Designing a minibinder for an Alteromonadaceae carrier domain

How does a small protein hold a surface that is partly oily and partly acidic? The target, a carrier domain-containing protein from Alteromonadaceae, presents leucines and valines beside a cluster of glutamates. A partner must bury the hydrocarbon without stranding charges that would otherwise enjoy water.

Target sequence: MSMRETLLSIIEQSFEELNDTREPGNLLSFHPEVALYGANSSLDSVDLVNLLLAIEERIEDELDISFTIANEKALSQKNSPFKTVKSLCDYLQIELAK

Starting binder, 68 residues: SKKRRRRLLKRFALALGPPAANVYRRRTGDDDDDDDDDDDDDEWNELLREILRAFIAFDPEFAAIFAQ

The predicted pose of the binder on its target:
Amino acid sequence: MSMRETLLSIIEQSFEELNDTREPGNLLSFHPEVALYGANSSLDSVDLVNLLLAIEERIEDELDISFTIANEKALSQKNSPFKTVKSLCDYLQIELAK
Amino acid sequence: SKKRRRRLLKRFALALGPPAANVYRRRTGDDDDDDDDDDDDDEWNELLREILRAFIAFDPEFAAIFAQ
């Protein structure tokens, strides 16, 4: 399985974890264009942090990599890596390949 | 696990800088090895909100994605 496929699976499982505590009429959708923050997002800021921590945990478990997603580099970018699932996956793929 | 998630939250707060890190330390105490499994989701989420509030107040440009 490619790194990208692994990262998408990790993000999907992290969405599923958040959905376990949400009501059936208010489940988060998972696809590449899902917005992670902003006016088009179903996530508030607490949801976003919980999502990022869930992803970090799974990255440690599955890839044996310790990585803080919301670091200064990520937060300083004008084109936020947190805009969508796709941009987050692209960002992680680049950062974890180093 | 809750132990792993608390460690990851600490790492997140430290990465955001001293105001966020100070909130984490103040709310969880000086002993980071405290194995308290009684935290409920409301206490966890309130801790997150306080950490984010401190970061937003200190560095609003870098905190833009959390200022929803």

Every structure and binding effect here comes from prediction, not measurement. Each mutant is built from the best design so far and compared with it. Substitutions are always in the binder, and target residues are identified as such.

1. Take glutamine in place of Arg11 and tyrosine in place of Leu52. From the first helix, Arg11 forms salt bridges with target Glu56 and Glu60 and hydrogen bonds with target Ser66, Thr68 and the Phe67 backbone. Leu52, in the third helix, rests against target Ser45 and Val49. Would this mutant hurt the binder's grip? Result: Yes, it is predicted to weaken binding greatly. No reliable bound arrangement emerges. Glutamine cannot supply arginine's charge, and tyrosine may crowd leucine's space; either could be responsible.

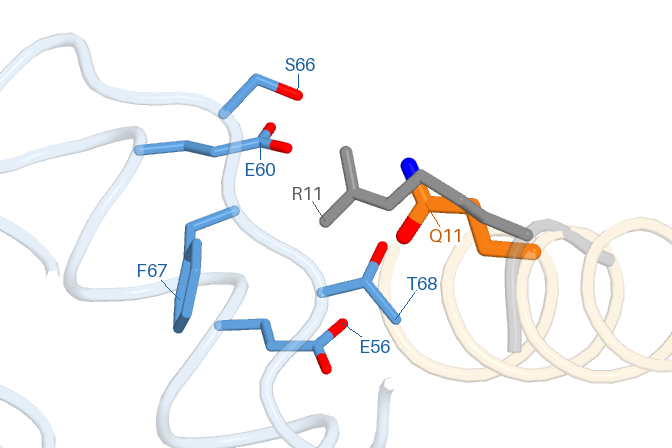
Glutamine in place of Arg11, overlaid on the earlier design's pose near target Glu56, Glu60 and Thr68, with the old side chain gray, the new one orange and target residues blue. The close-ups each come from a single predicted structure, whose polar contacts are dashed; the text goes by what most predictions agree on, which may be fewer bonds.

2. Consider asparagine in place of Phe62 and tyrosine in place of Gln68, both in the binder's tail. Phe62 lies against target Leu75 and Ser76, and Gln68 against target Tyr37. Is the effect on affinity positive, negative or null? Result: Negative, by prediction. Asn62 only grazes the old partners, and Tyr68 merely brushes target Ser45. Binder Phe12 picks up target Leu53 and Leu75, but this apparently does not make up for looser packing by the tail.

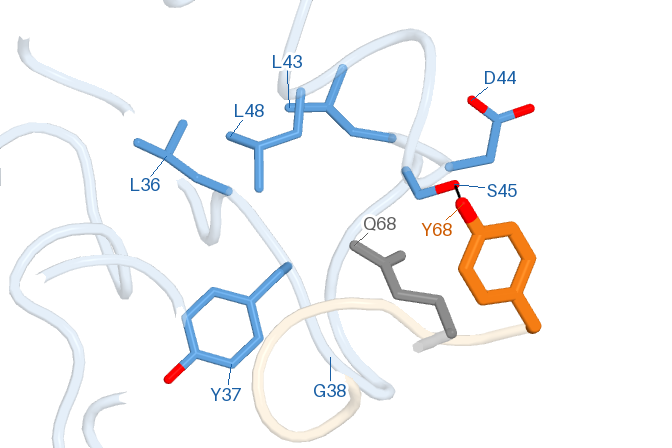
Tyrosine in place of Gln68, with target Tyr37, Asp44, Ser45 and Leu48.

3. Put tyrosine in place of both Arg4 and Phe12 in the first helix. Arg4 leans on target Glu57 and pairs with target Asp61, while Phe12 covers target Val49 and Ala70. Does this disrupt association? Result: Yes, predicted association is severely disrupted. The binder finds no convincing placement. Losing an ion pair and bringing a hydroxyl onto a nonpolar patch are both plausible costs.

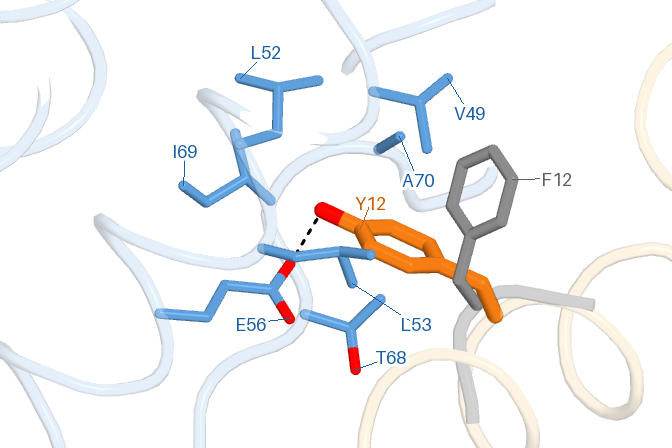
Tyrosine in place of Phe12, with target Val49, Leu53 and Ala70.

4. Now try valine in place of both Asp36 and Leu48. Asp36 sits in a loop with no lasting target contact; Leu48, in the third helix, meets target Val46 and Val49. Gain, loss or no change? Result: A predicted gain, and both substitutions are carried forward. Val48 keeps the same partners and Val36 stays clear of the target, so the contacts do not explain it. A shorter side chain might fit more comfortably, or one less negative charge might help near an acidic target.

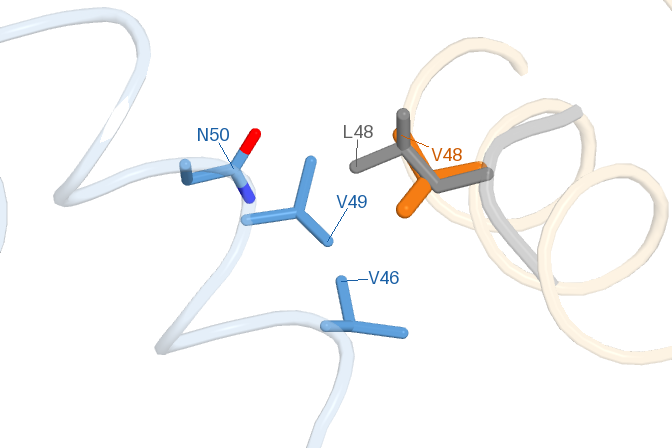
Valine in place of Leu48, with target Val46, Val49 and Asn50.

5. Next come arginine in place of Lys2, in the first helix, and alanine in place of Phe58, in the third. Neither original residue holds a steady target contact. Would this compromise the binder's hold? Result: Unlikely; the predicted hold stays about the same. The replacements also remain off the interface, which probably explains the tolerance. The best design so far stands.

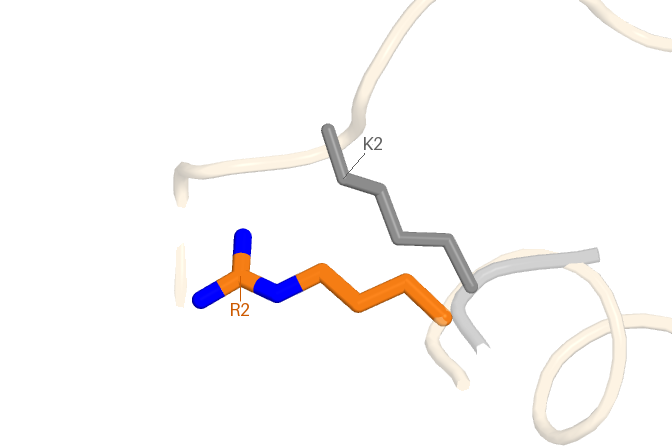
Arginine in place of Lys2, with no target residue near enough to draw.

6. Take lysine in place of Leu9 and glutamate in place of Asp41. Leu9, in the first helix, sits against target Leu53; Asp41, in the third, just reaches target Thr21. Does this mutant gain or lose affinity? Result: It is predicted to lose a great deal. The complex has no dependable geometry. Removing a leucine-to-leucine contact is the likelier cause, since the other substitution keeps its charge, though neither is tested alone.

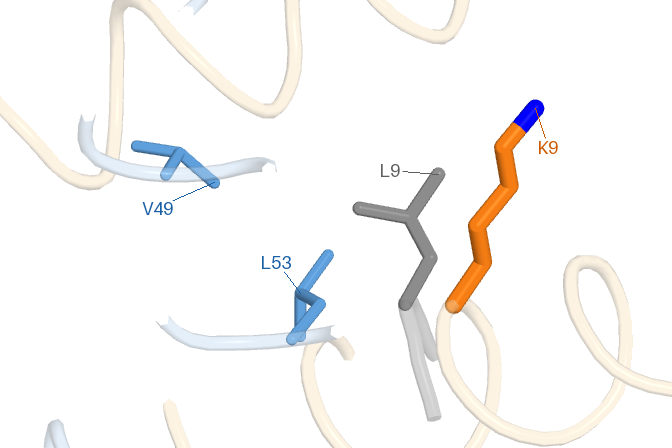
Lysine in place of Leu9, with target Val49 and Leu53.

7. Consider tyrosine in place of Arg5 and histidine in place of Arg7, in the first helix. Arg5 bridges to target Glu17 and Glu57 and lies across target Leu53 and Ala54, although like-charged target Arg58 is close. Arg7 pairs with target Glu60. Would the grip suffer? Result: Yes, modelled binding is far weaker. No trustworthy pose remains. Tyrosine is neutral and histidine mostly so, which probably leaves these glutamates poorly matched.

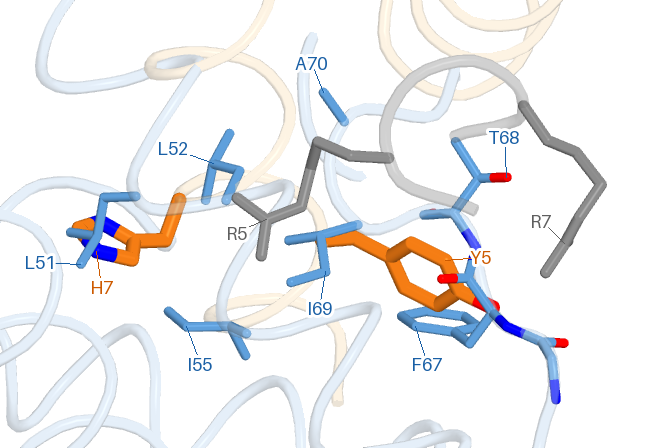
Tyrosine in place of Arg5 and histidine in place of Arg7, overlaid on the earlier design's pose, with target Leu51, Leu52, Ile55 and Ser66 through Ala70.

8. Put glycine in place of Arg11 and tyrosine in place of Phe66. Arg11 ties together target Glu56, Glu60 and the loop from Ser66 to Thr68; Phe66, in the tail, covers target Leu48 and Val49. Is the effect positive, negative or null? Result: Strongly negative in the prediction. Gly11 scarcely reaches target Thr68, Tyr66 shifts to target Ser45, and binder Ile65 loses target Leu75 and Phe82. Like glutamine earlier, glycine cannot form arginine's salt bridges, but the rearranged tail may share the blame.

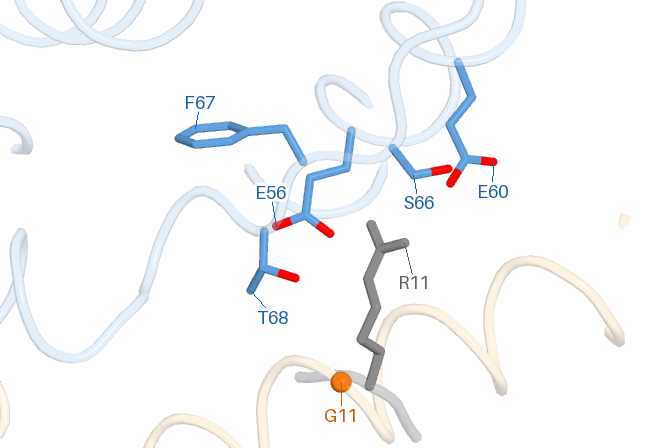
Glycine in place of Arg11, with target Glu56, Glu60, Ser66, Phe67 and Thr68.

9. Try alanine in place of Leu9, which contacts target Leu53, and methionine in place of Phe12, which contacts target Val49 and Ala70. Is association disrupted? Result: Yes, and the computed loss is large. The binder has no well-defined seat. Both replacements are nonpolar, so oiliness alone seems insufficient; size and shape probably matter at one or both positions.

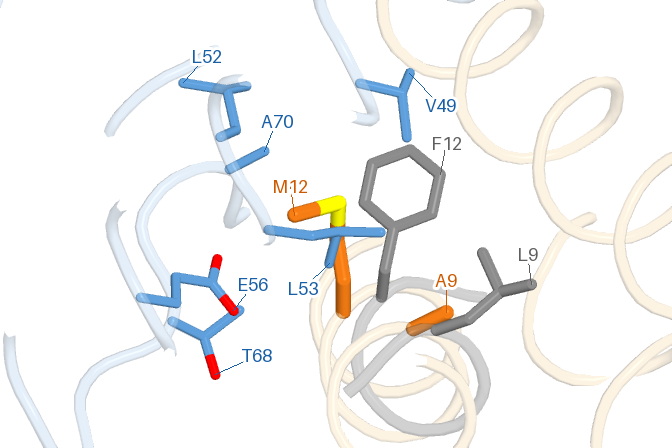
Methionine in place of Phe12 and alanine in place of Leu9, with target Val49, Leu53 and Ala70.

10. Now take phenylalanine in place of Trp44 and tyrosine in place of Asp59. Trp44, in the third helix, hydrogen-bonds to target Asn50 and presses on target Leu53. Asp59, in a loop, has no regular target partner. Gain, loss or no change? Result: A predicted gain, and this mutant becomes the best design so far. Phe44 gives up the hydrogen bond but keeps target Leu53, while Tyr59 stays off the interface. Binder Phe66 gains target Leu75, and binder Gln68 forms a backbone-to-backbone hydrogen bond with target Ser45, though some other packing lapses. A better-seated tail may be the reason, but neither substitution can claim it alone.

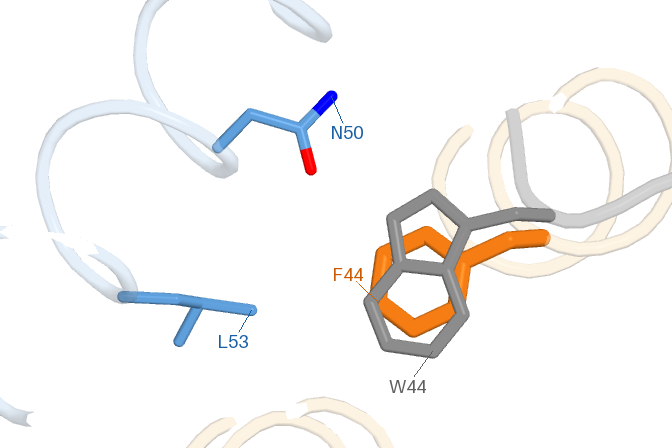
Phenylalanine in place of Trp44, with target Asn50 and Leu53.

11. Consider serine in place of Leu8 and valine in place of Ile65. Leu8, in the first helix, lies along target Glu57; Ile65, in the tail, touches target Tyr37 and Phe82. Is the hold likely to be compromised? Result: Yes, badly, according to the prediction. Ser8 hydrogen-bonds to target Glu57 and meets target Leu53, but binder Arg4 and Arg5 lose their salt bridges to target Glu57 and Glu17, respectively. Val65 retains only target Tyr37. The new hydrogen bond seems poor payment for these losses.

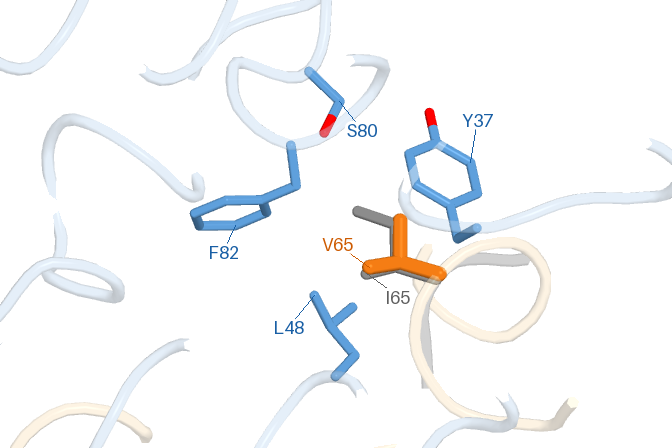
Valine in place of Ile65, with target Tyr37, Leu48, Ser80 and Phe82.

12. Put serine in place of Glu46, a third-helix residue without a steady target contact, and proline in place of Ala64, which skims target Tyr37 from the tail. Does the mutant gain or lose affinity? Result: Neither; predicted affinity is essentially unchanged, and the substitutions are not kept. Ser46 remains unengaged, Pro64 brushes target Tyr37 and Gly38, and binder Leu8 adds target Leu53. Both substituted positions are probably too peripheral to matter much.

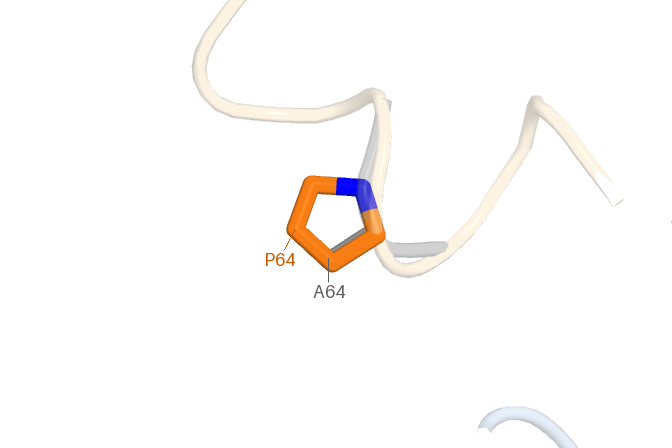
Proline in place of Ala64, with no target residue close enough to show.

13. Take glutamine in place of Leu9, the partner of target Leu53, and isoleucine in place of Arg49, which lies on target Val46 from the third helix. Would this hurt the grip? Result: Yes, binding is expected to weaken sharply. No credible pose is found. Lysine, alanine and glutamine at position 9 all accompany large losses, suggesting a need for a sizeable hydrocarbon, though each comes with another substitution.

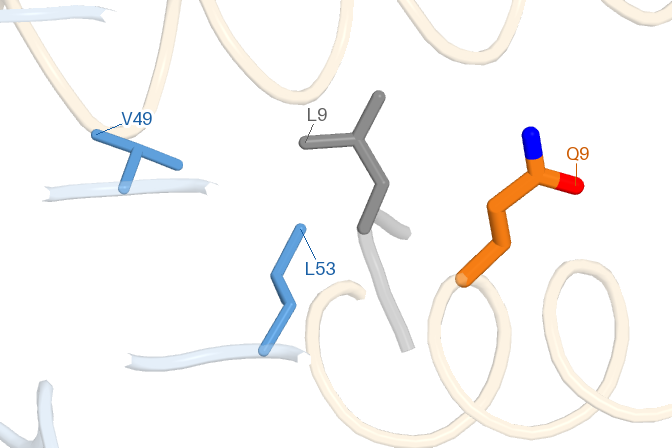
Glutamine in place of Leu9, with target Val49 and Leu53.

14. Try glutamine in place of Ser1, which grazes target Glu57 from the binder's tip, and arginine in place of Phe12, which covers target Val49 and Ala70. Is the effect positive, negative or null? Result: The predicted effect is heavily negative. The binder's position becomes uncertain. Burying a charge would be costly, but tyrosine and methionine here also accompany large losses, so the broader inference is that this patch suits phenylalanine's flat, nonpolar ring.

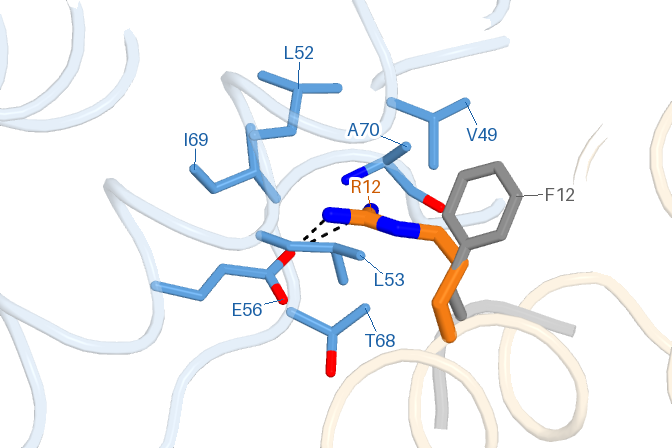
Arginine in place of Phe12, with target Val49, Leu53, Glu56 and Ala70.

15. Consider phenylalanine in place of Ser1 and lysine in place of Phe55, in the third helix. The originals make only glancing contact with target Glu57 and Leu75, respectively. Does this disrupt association? Result: Yes, modelled association suffers greatly. Neither replacement engages the target steadily, and such small contact losses hardly explain the outcome. Phe55 might support the binder's own fold.

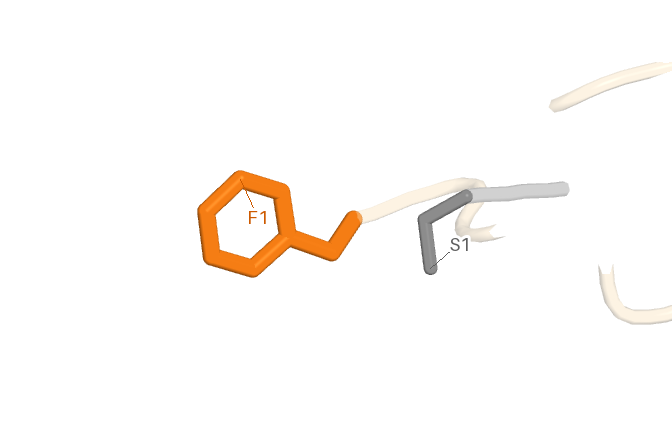
Phenylalanine in place of Ser1, with the old binder overlaid on the new pose and no target residue near enough to draw.

16. Now put alanine in place of Ile65 and leucine in place of Phe66. Ile65 meets target Tyr37 and Phe82. Phe66 rests on target Leu48 and Leu75 and makes a backbone hydrogen bond to target Ser45. Gain, loss or no change? Result: A large predicted loss. Ala65 hardly reaches target Tyr37, Leu66 turns to that tyrosine instead of its former partners, and binder Gln68 loses its backbone-to-backbone bond with target Ser45. The tail probably needs both bulk and the right shape to stay seated.

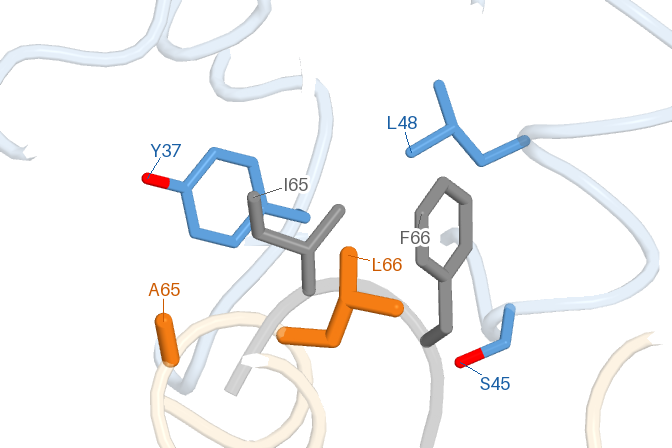
Leucine in place of Phe66 and alanine in place of Ile65, with the old binder overlaid on the new pose beside target Tyr37, Ser45 and Leu48.

17. Take isoleucine in place of Leu8, which lies along target Glu57, and proline in place of Phe55, which skims target Leu75. Would this compromise the hold? Result: Yes, the predicted hold is far weaker. Ile8 reaches target Leu53 and Glu56 as well as Glu57, but Pro55 has no stable target contact, and binder Gln68 again loses its backbone-to-backbone bond with target Ser45. Proline may distort the third helix; since lysine here also accompanies a large loss, the missing ring could matter too.

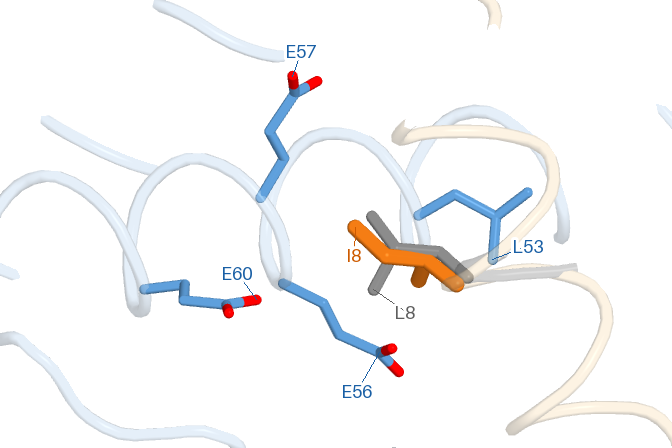
Isoleucine in place of Leu8, with target Leu53, Glu56, Glu57 and Glu60.

The best design overall is mutant 10, carrying Val36, Phe44, Val48 and Tyr59. It is predicted to bind far better than the starting design, with a confidently modelled interface.

Final sequence: SKKRRRRLLKRFALALGPPAANVYRRRTGDDDDDDVDDDDDDEFNELVREILRAFIAFYPEFAAIFAQ

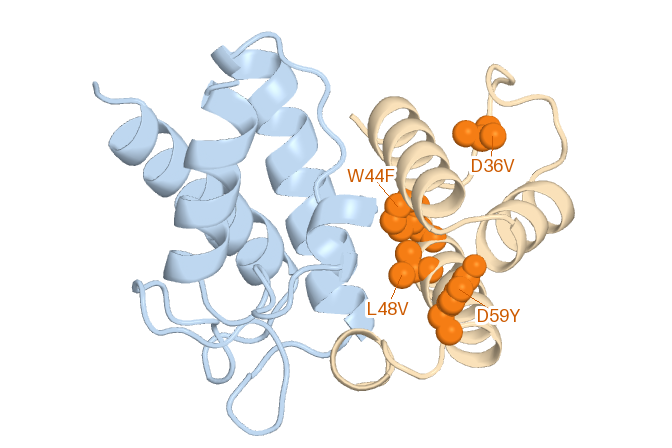
The whole final complex, with the target pale blue, the binder pale orange and side chains that differ from the start as orange spheres.

What, then, does this target want? Because the substitutions come in pairs, preferences at single positions remain inferences. The predictions favor arginines at binder positions 4, 5, 7 and 11, facing target Glu17, Glu56, Glu57, Glu60 and Asp61. Beside them they favor Leu8 along target Glu57, Leu9 on target Leu53, and Phe12 over target Val49 and Ala70.

In the third helix, the favored design places Phe44 against target Leu53, compact Val48 against target Val46 and Val49, and Leu52 against target Ser45 and Val49. Binder Asn45 hydrogen-bonds to target Asn50, and binder Arg49 rests on target Val46. The tail supplies bulky nonpolar Phe62, Ile65 and Phe66 for target Tyr37, Leu48, Leu75 and Phe82, with backbone hydrogen bonds to target Ser45.

The predictions argue against neutralizing the arginines that face the acidic cluster, replacing Leu9 or Phe12, shrinking the tail's nonpolar side chains, or putting lysine or proline at position 55. Binder positions 2, 46, 58 and 64 appear more forgiving.